The starting design is a helical minibinder of 85 residues that lays its third, fourth and fifth helices against a mostly helical face of a thioredoxin domain-containing protein from Neisseria. All structures here are predictions, and each effect on binding is computed from the modelled interface, not measured.

Target: MAAYAEYLDFDTEEDKLKQQQLYQETELSVQTVAAVKKISRPQNWLLAAAPYCPDCRVFVPFIQKMAELNPNIRINYIARNDFDDSSRFENPRQQKIVRANQKIPALFLMGHEEAGPVFNEFPQVVLNQIAADETRRTELRDAYRVGEFNADIEAQIVAALAWAEQRC

Starting binder: MKEELKKLFEKLKGLSSEEFSEVAEKLIEEGEPNFALAASFHMLQTGKITSEQFAKLEDAWDEKTGGKGFQEVLETIGKISEILQ

Structure prediction before any mutation:
Amino acid sequence: MAAYAEYLDFDTEEDKLKQQQLYQETELSVQTVAAVKKISRPQNWLLAAAPYCPDCRVFVPFIQKMAELNPNIRINYIARNDFDDSSRFENPRQQKIVRANQKIPALFLMGHEEAGPVFNEFPQVVLNQIAADETRRTELRDAYRVGEFNADIEAQIVAALAWAEQRC
Amino acid sequence: MKEELKKLFEKLKGLSSEEFSEVAEKLIEEGEPNFALAASFHMLQTGKITSEQFAKLEDAWDEKTGGKGFQEVLETIGKISEILQ
């Protein structure tokens, strides 16, 4: 299980620098900070992600900064290239679920992976619109990558953290 | 269906903090638990309800559902965001 420092080294130096730039530029809202600080029970998250992926670069700073605010929130990174490496998973069931999902970024609550990912590639508002009209995928993805859905990313992670509080 | 959801959500937005908390609790117990929780996340994020009010609603949801159906809650959060665009 990799920490953020290891995640930054999954790919090229150029990818690492791009990820670090977005990390520096990303801010959490005051409402998000308040919600994150109230998490009182340990939560372990598995995040399938890689810095080469522009969609991951947008998402990762949000969850990582939340984890930095509250030590109860632990993020364990796994590279797409490691999905077939059983030594990277706690057990075969966890690996099977992550491999079957295929998408990155993908966020799972460790111990509850059968519930499905709580964030899967894009925030749900984007996924719903793509499902309604697949021809909008490129438009919506481009909008996501320039930050137009950042508030939706924050809200969805906060919802997942609150849900996890009742599981752990 | 989308129009009905939008009407219900707009009615909820018009309630006071305490009125919303009462209505949302009833929706959790008697009707639409996943919609009620998704609406409650929105109200928390916009500051309409406190963390303490939200925690009570989430506890009711968890007791009613056993924690099952969170993917529908997420889907509904996405639908609410679409309504607000």
């Amino acid at each position: 299980m990799a920490a953020y420092a290891e995640y930054l080294d999954f790919d090229t130096e150029e990818d690492k620098l791009k990820q670090q730039q977005l990390y520096q530029e990303t801010e959490l809202s005051v409402q998000t900070v308040a919600a994150v600080k109230k998490i009182s029970r340990p939560q372990n998250w598995l995040l399938a992600a890689a810095p080469y992926c522009p969609d991951c670069r947008v998402f990762v700073p949000f969850i990582q900064k939340m984890a930095e605010l509250n030590p109860n929130i632990r993020i364990n990174y796994i590279a797409r290239n490691d999905f077939d490496d059983s030594s990277r998973f706690e057990n075969p069931r966890q690996q099977k679920i992550v491999r079957a999902n295929q998408k990155i970024p993908a966020l799972f609550l460790m111990g509850h992976e059968e519930a499905g990912p709580v964030f899967n590639e894009f925030p749900q508002v984007v996924l719903n619109q793509i499902a309604a009209d697949e021809t909008r995928r490129t438009e919506l993805r481009d909008a996501y990558r320039v930050g137009e859905f950042n508030a939706d990313i924050e809200a969805q992670i906060v919802a997942a953290l609150a849900w996890a509080e009742q599981r752990c | 269906m989308k129009e009905e959801l939008k009407k219900l959500f707009e009615k909820l937005k018009g309630l006071s903090s305490e009125e919303f908390s009462e209505v949302a609790e009833k929706l959790i117990e008697e009707g639409e638990p996943n919609f009620a929780l998704a609406a409650s996340f929105h109200m928390l994020q916009t500051g309409k309800i406190t963390s303490e009010q939200f925690a009570k609603l989430e506890d009711a949801w968890d007791e009613k559902t056993g924690g099952k159906g969170f993917q529908e809650v997420l889907e509904t959060i996405g639908k609410i965001s679409e309504i607000l665009q």

In the middle, binder F41, F54, F70 and L74 cover a hydrophobic patch formed by target V118, A159, A160, A162 and W163. On one side, binder E58, D59 and D62 face target Q166 and R167. On the other, helix 5 runs past target V125, N128 and D152. Each design below is made from the template, the best one so far.

The first design, F70Y, gives a large predicted loss. In the template, this helix 5 phenylalanine lies against target V118, A159, A160 and W163, while the tyrosine variant cannot be placed with confidence. Burying a hydroxyl may be costly in this setting, but there is no reliable pose to check that against.

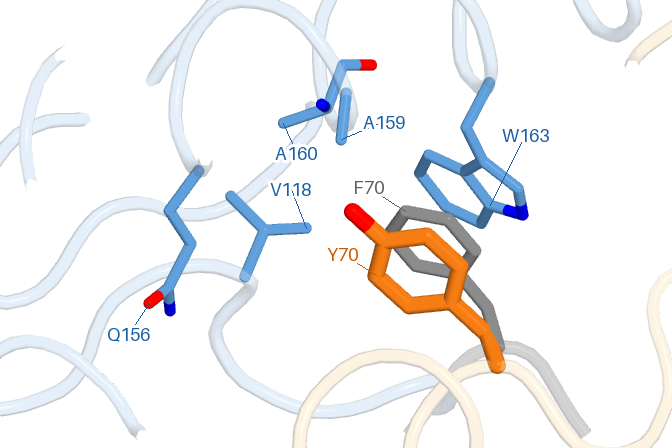
F70Y beside target V118, A159, A160 and W163, with the old side chain gray, the new one orange and target residues blue. These views use one predicted model apiece and draw its polar contacts as dashes; the text follows the consensus of the predictions, so the two can differ.

D62N, in helix 4, brings a predicted gain. The aspartate forms a salt bridge with target R167; the asparagine hydrogen-bonds to that arginine and also rests against target Q166, which loses its hydrogen bond to binder D59. A neutral amide may suit this spot because it holds the arginine while easing the crowding of acids along the helix. This design becomes the template.

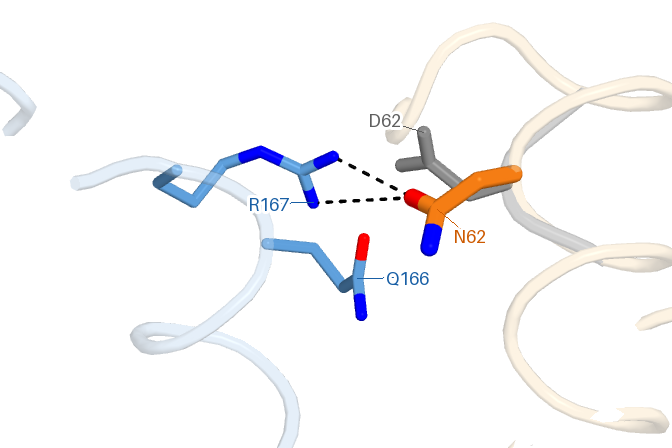
D62N with target Q166 and R167.

With E82L, the result is a large predicted loss. In the current template this helix 5 glutamate hydrogen-bonds to target N128 and touches Q129. Leucine cannot make that bond, and no dependable complex emerges, which suggests that this edge prefers a polar side chain.

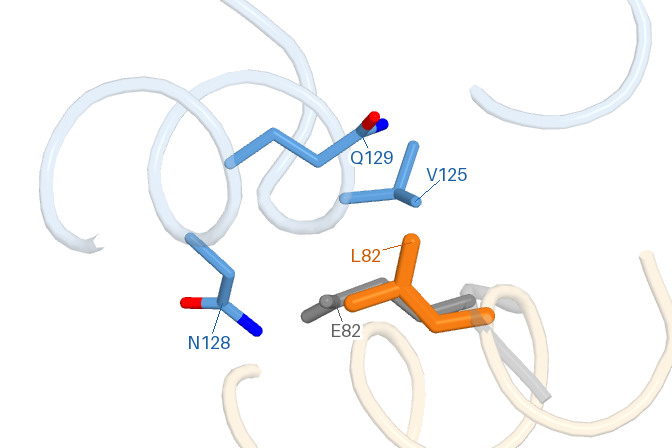
E82L near target V125, N128 and Q129.

Shortening a helix 4 acid, E58D, yields a predicted gain. The glutamate lies along target A162 and Q166 and hydrogen-bonds to the backbone of W163. The aspartate keeps Q166 and forms a salt bridge with R167, so the shorter reach seems to place the charge better. The surroundings adjust too: binder F41 picks up target W163 as binder W61 lets it go, binder Q45 reaches target V158, and binder F70 leaves target A159. The template now carries E58D and D62N.

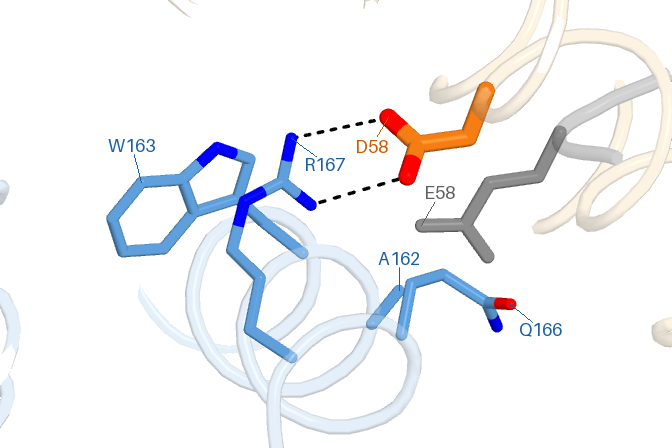
E58D among target A162, W163, Q166 and R167.

Q45M, in helix 3, produces a large predicted loss. The glutamine sits against target A155 and V158. The methionine keeps A155 and gains a hydrogen bond from its backbone to target Q31, but gives up V158. The site may favor a polar tip, although these small changes hardly explain the size of the drop.

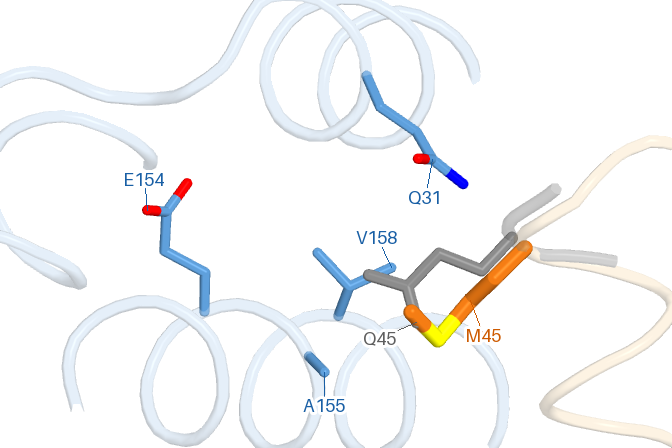
Q45M with target Q31, A155 and V158.

Pairing L44M with Q85G leads to a large predicted loss. Binder residue 44 only grazes target A162, whether leucine or methionine. The terminal glutamine brushes target V125, F149 and D152, and glycine holds no lasting contact. Such marginal contacts do not account for the result, and neither mutation can be singled out.

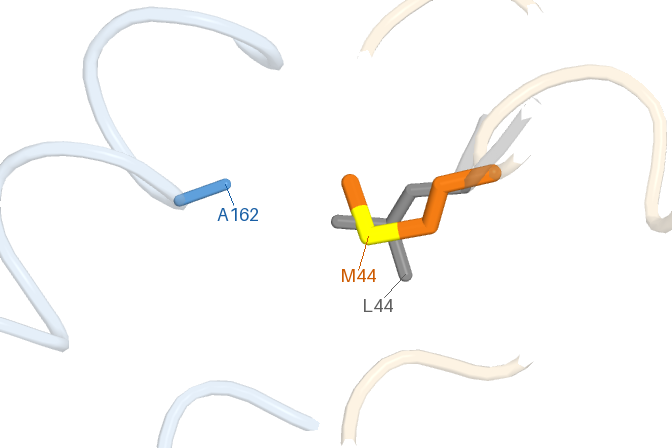
L44M next to target A162.

The next design combines W61Q and E75N, and the predicted loss is large. Binder W61 just skims target R167, while the glutamine has no stable partner on the target. Binder residue 75 keeps its backbone hydrogen bond to target N128, and asparagine adds one from its side chain. Meanwhile binder N62 loses its bond to target R167. Perhaps the tryptophan supports that polar cluster, but either mutation could be responsible.

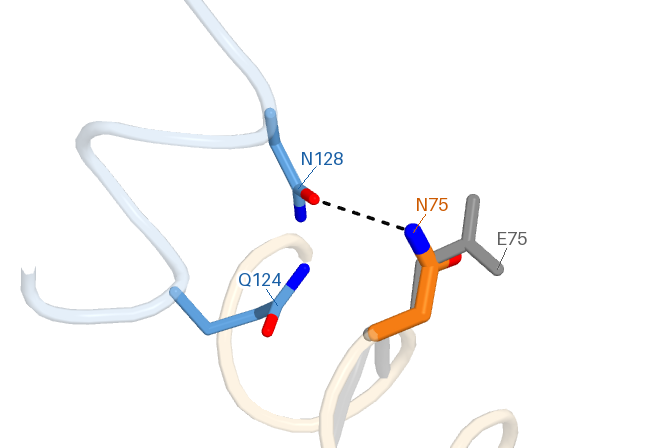
E75N with target Q124 and N128.

D58Q together with E82L comes out as a large predicted loss. Binder Q58 behaves much like the original glutamate, touching target Q166 and bonding to the backbone of W163, with no salt bridge to R167. Binder F41 and Q45 also give up target W163 and V158, respectively. Binder E82 touches target V125 in this template, and leucine adds Q129. The missing salt bridge is a plausible cause, but E82L has already fared poorly alone.

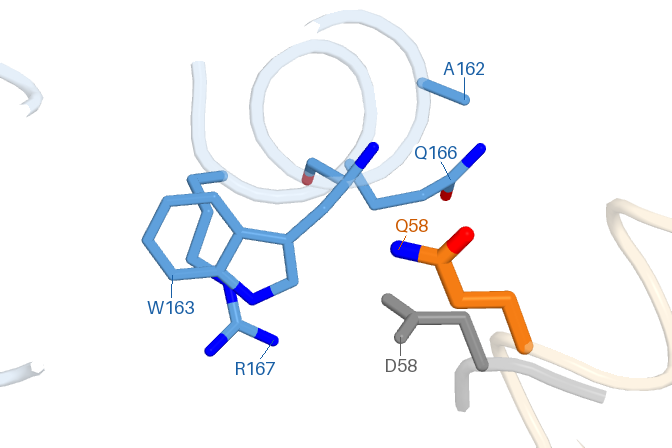
D58Q among target A162, W163, Q166 and R167.

Trimming two side chains, D58G and L74V, causes a large predicted loss. In the template, binder D58 pairs with target R167, and binder L74 leans on target V118 and Q124. The variant has no trustworthy pose. Glycine removes the charge and tends to weaken helices, and valine has less reach than leucine, so both may contribute.

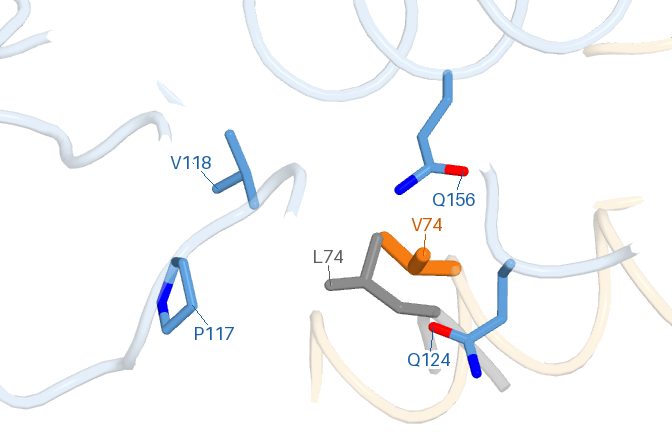
L74V near target V118, Q124 and Q156.

L74K on its own is a large predicted loss. It replaces the leucine covering target V118 and Q124 with a charged side chain, and the binder no longer docks convincingly. The likely difficulty is putting a charge at the edge of the hydrophobic patch.

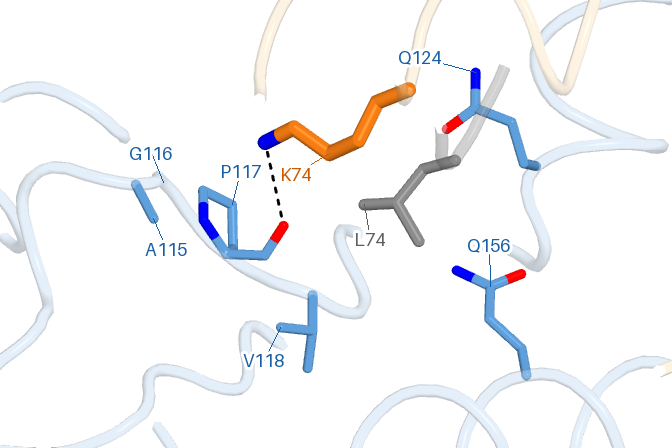
L74K beside target P117, V118, Q124 and Q156.

Two arginines in helix 3, F41R and L44R, give a large predicted loss. Binder F41 spans target A159, A162 and W163, whereas L44 hardly reaches A162. With both replaced, the binding mode is uncertain. This nonpolar surface offers little to compensate a charge, and the neighboring arginines may also repel each other.

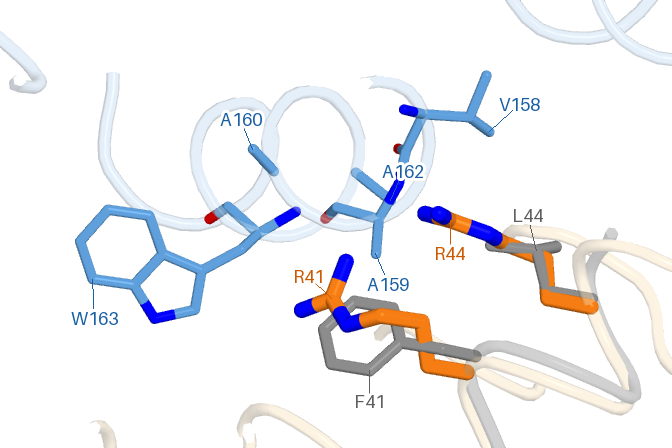
F41R and L44R laid onto the template's pose, near target A159, A162 and W163.

For L74F with S81A, the predicted loss is again large. Binder F74 keeps target V118 but trades Q124 for A160, and binder F70 comes off V118, as though the two rings compete for room. Binder A81 still touches target V125 but lacks the serine's hydrogen bond to D152. Crowding and the missing bond are both reasonable explanations.

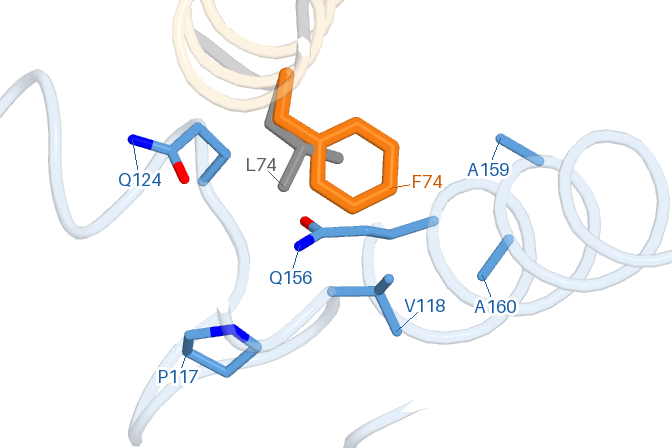
L74F with target V118, Q124 and A160.

F41W plus D58N registers a large predicted loss. The bigger ring at binder position 41 shifts to target V158 and A159, leaving A162 and W163. Binder N58 bonds to the backbone of target A162 instead of engaging Q166 and R167. Contacts return elsewhere, including binder D59 with target Q166 and binder W61 with target W163, but apparently do not compensate.

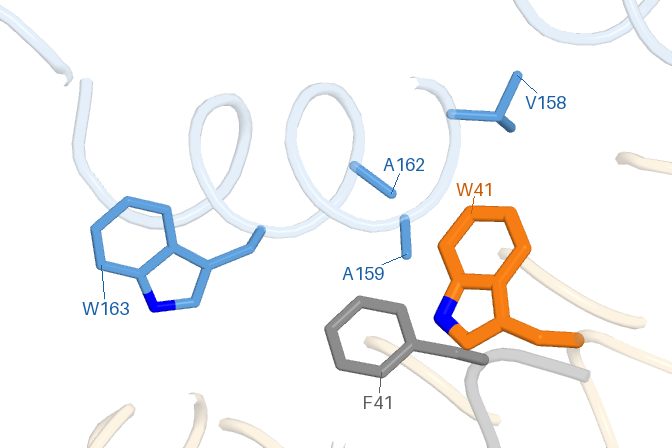
F41W against target V158, A159, A162 and W163.

Combining F41Y and L74M also ends in a large predicted loss. The original residues cover the patch from target A162 across to V118, and the variant finds no well-defined placement. Both mutations are chemically mild, which hints that at least one of these positions is sensitive to shape or polarity.

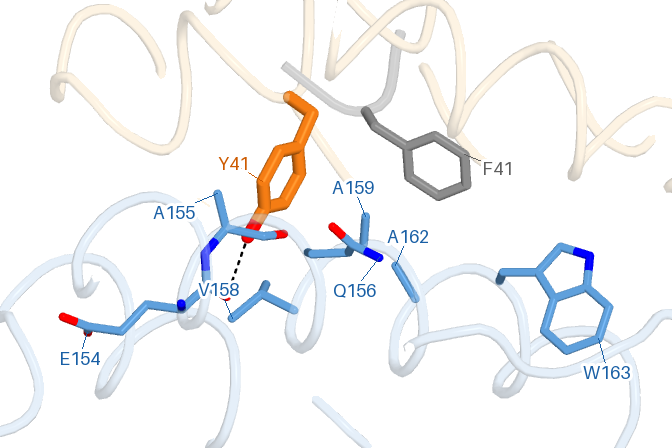
F41Y near target V158, A159, A162 and W163.

G47E with F70Y delivers a predicted gain. The binder's loop glycine has no persistent contact, whereas glutamate reaches target K38 to form a salt bridge. Binder Y70 rests on target V118 and W163, just as the template's phenylalanine does, and binder L74 adds target Q156. The salt bridge is an attractive explanation, but G47E is never tested alone. Residue 70 also no longer presses on target A159 and A160 as it does at the start, which may leave room for the hydroxyl. Both mutations are kept.

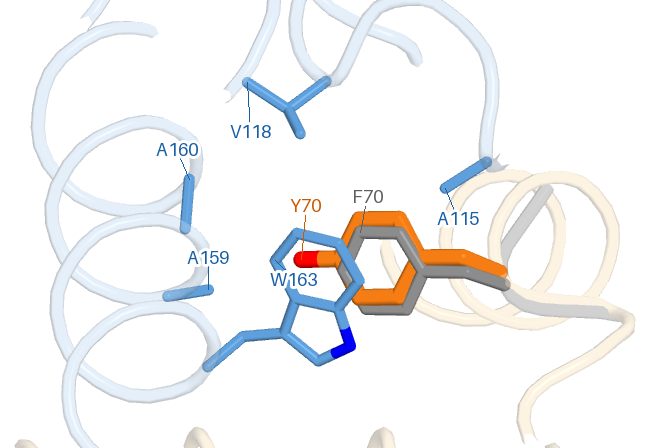
F70Y with target V118, A159, A160 and W163.

That design, carrying G47E, E58D, D62N and F70Y, is the best of the run, with a confidently modelled interface and a large predicted gain over the start.

Final binder: MKEELKKLFEKLKGLSSEEFSEVAEKLIEEGEPNFALAASFHMLQTEKITSEQFAKLDDAWNEKTGGKGYQEVLETIGKISEILQ

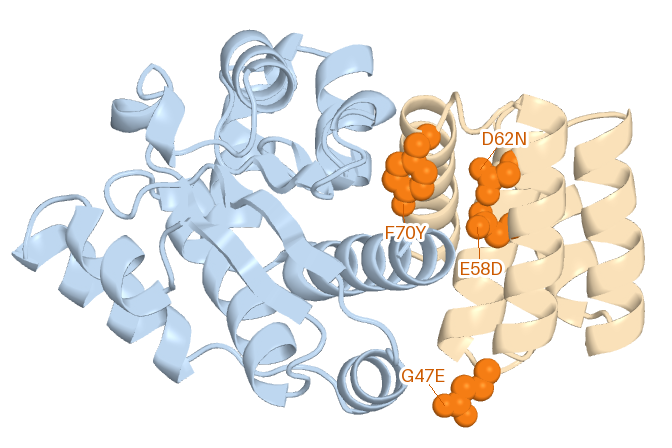
The whole final complex, with the target pale blue, the binder pale orange and the side chains of G47E, E58D, D62N and F70Y as orange spheres.

For this target, the predictions favor a closely fitted hydrophobic center: binder F41 over target A159, A162 and W163, binder F54 on target A162, an aromatic ring at 70 on target V118 and W163, and leucine at 74 beside it. Whether tyrosine suits position 70 depends on the rest of the binder.

Around that center they favor polar side chains of suitable length: aspartate at 58 and asparagine at 62 sharing target R167, glutamate at 47 facing target K38, and glutamine at 45 on target A155 and V158. Helix 5 is held by hydrogen bonds from binder Q71 to the target backbone at A115 and P117, from the backbone of binder E75 to target N128, and from binder S81 to target D152.

They disfavor lysine at 74 and hydrophobic replacements at the rim positions 45 and 82. Designs that alter F41, resize L74 or remove the charge at 58 also show large predicted losses, though those changes are only seen in pairs.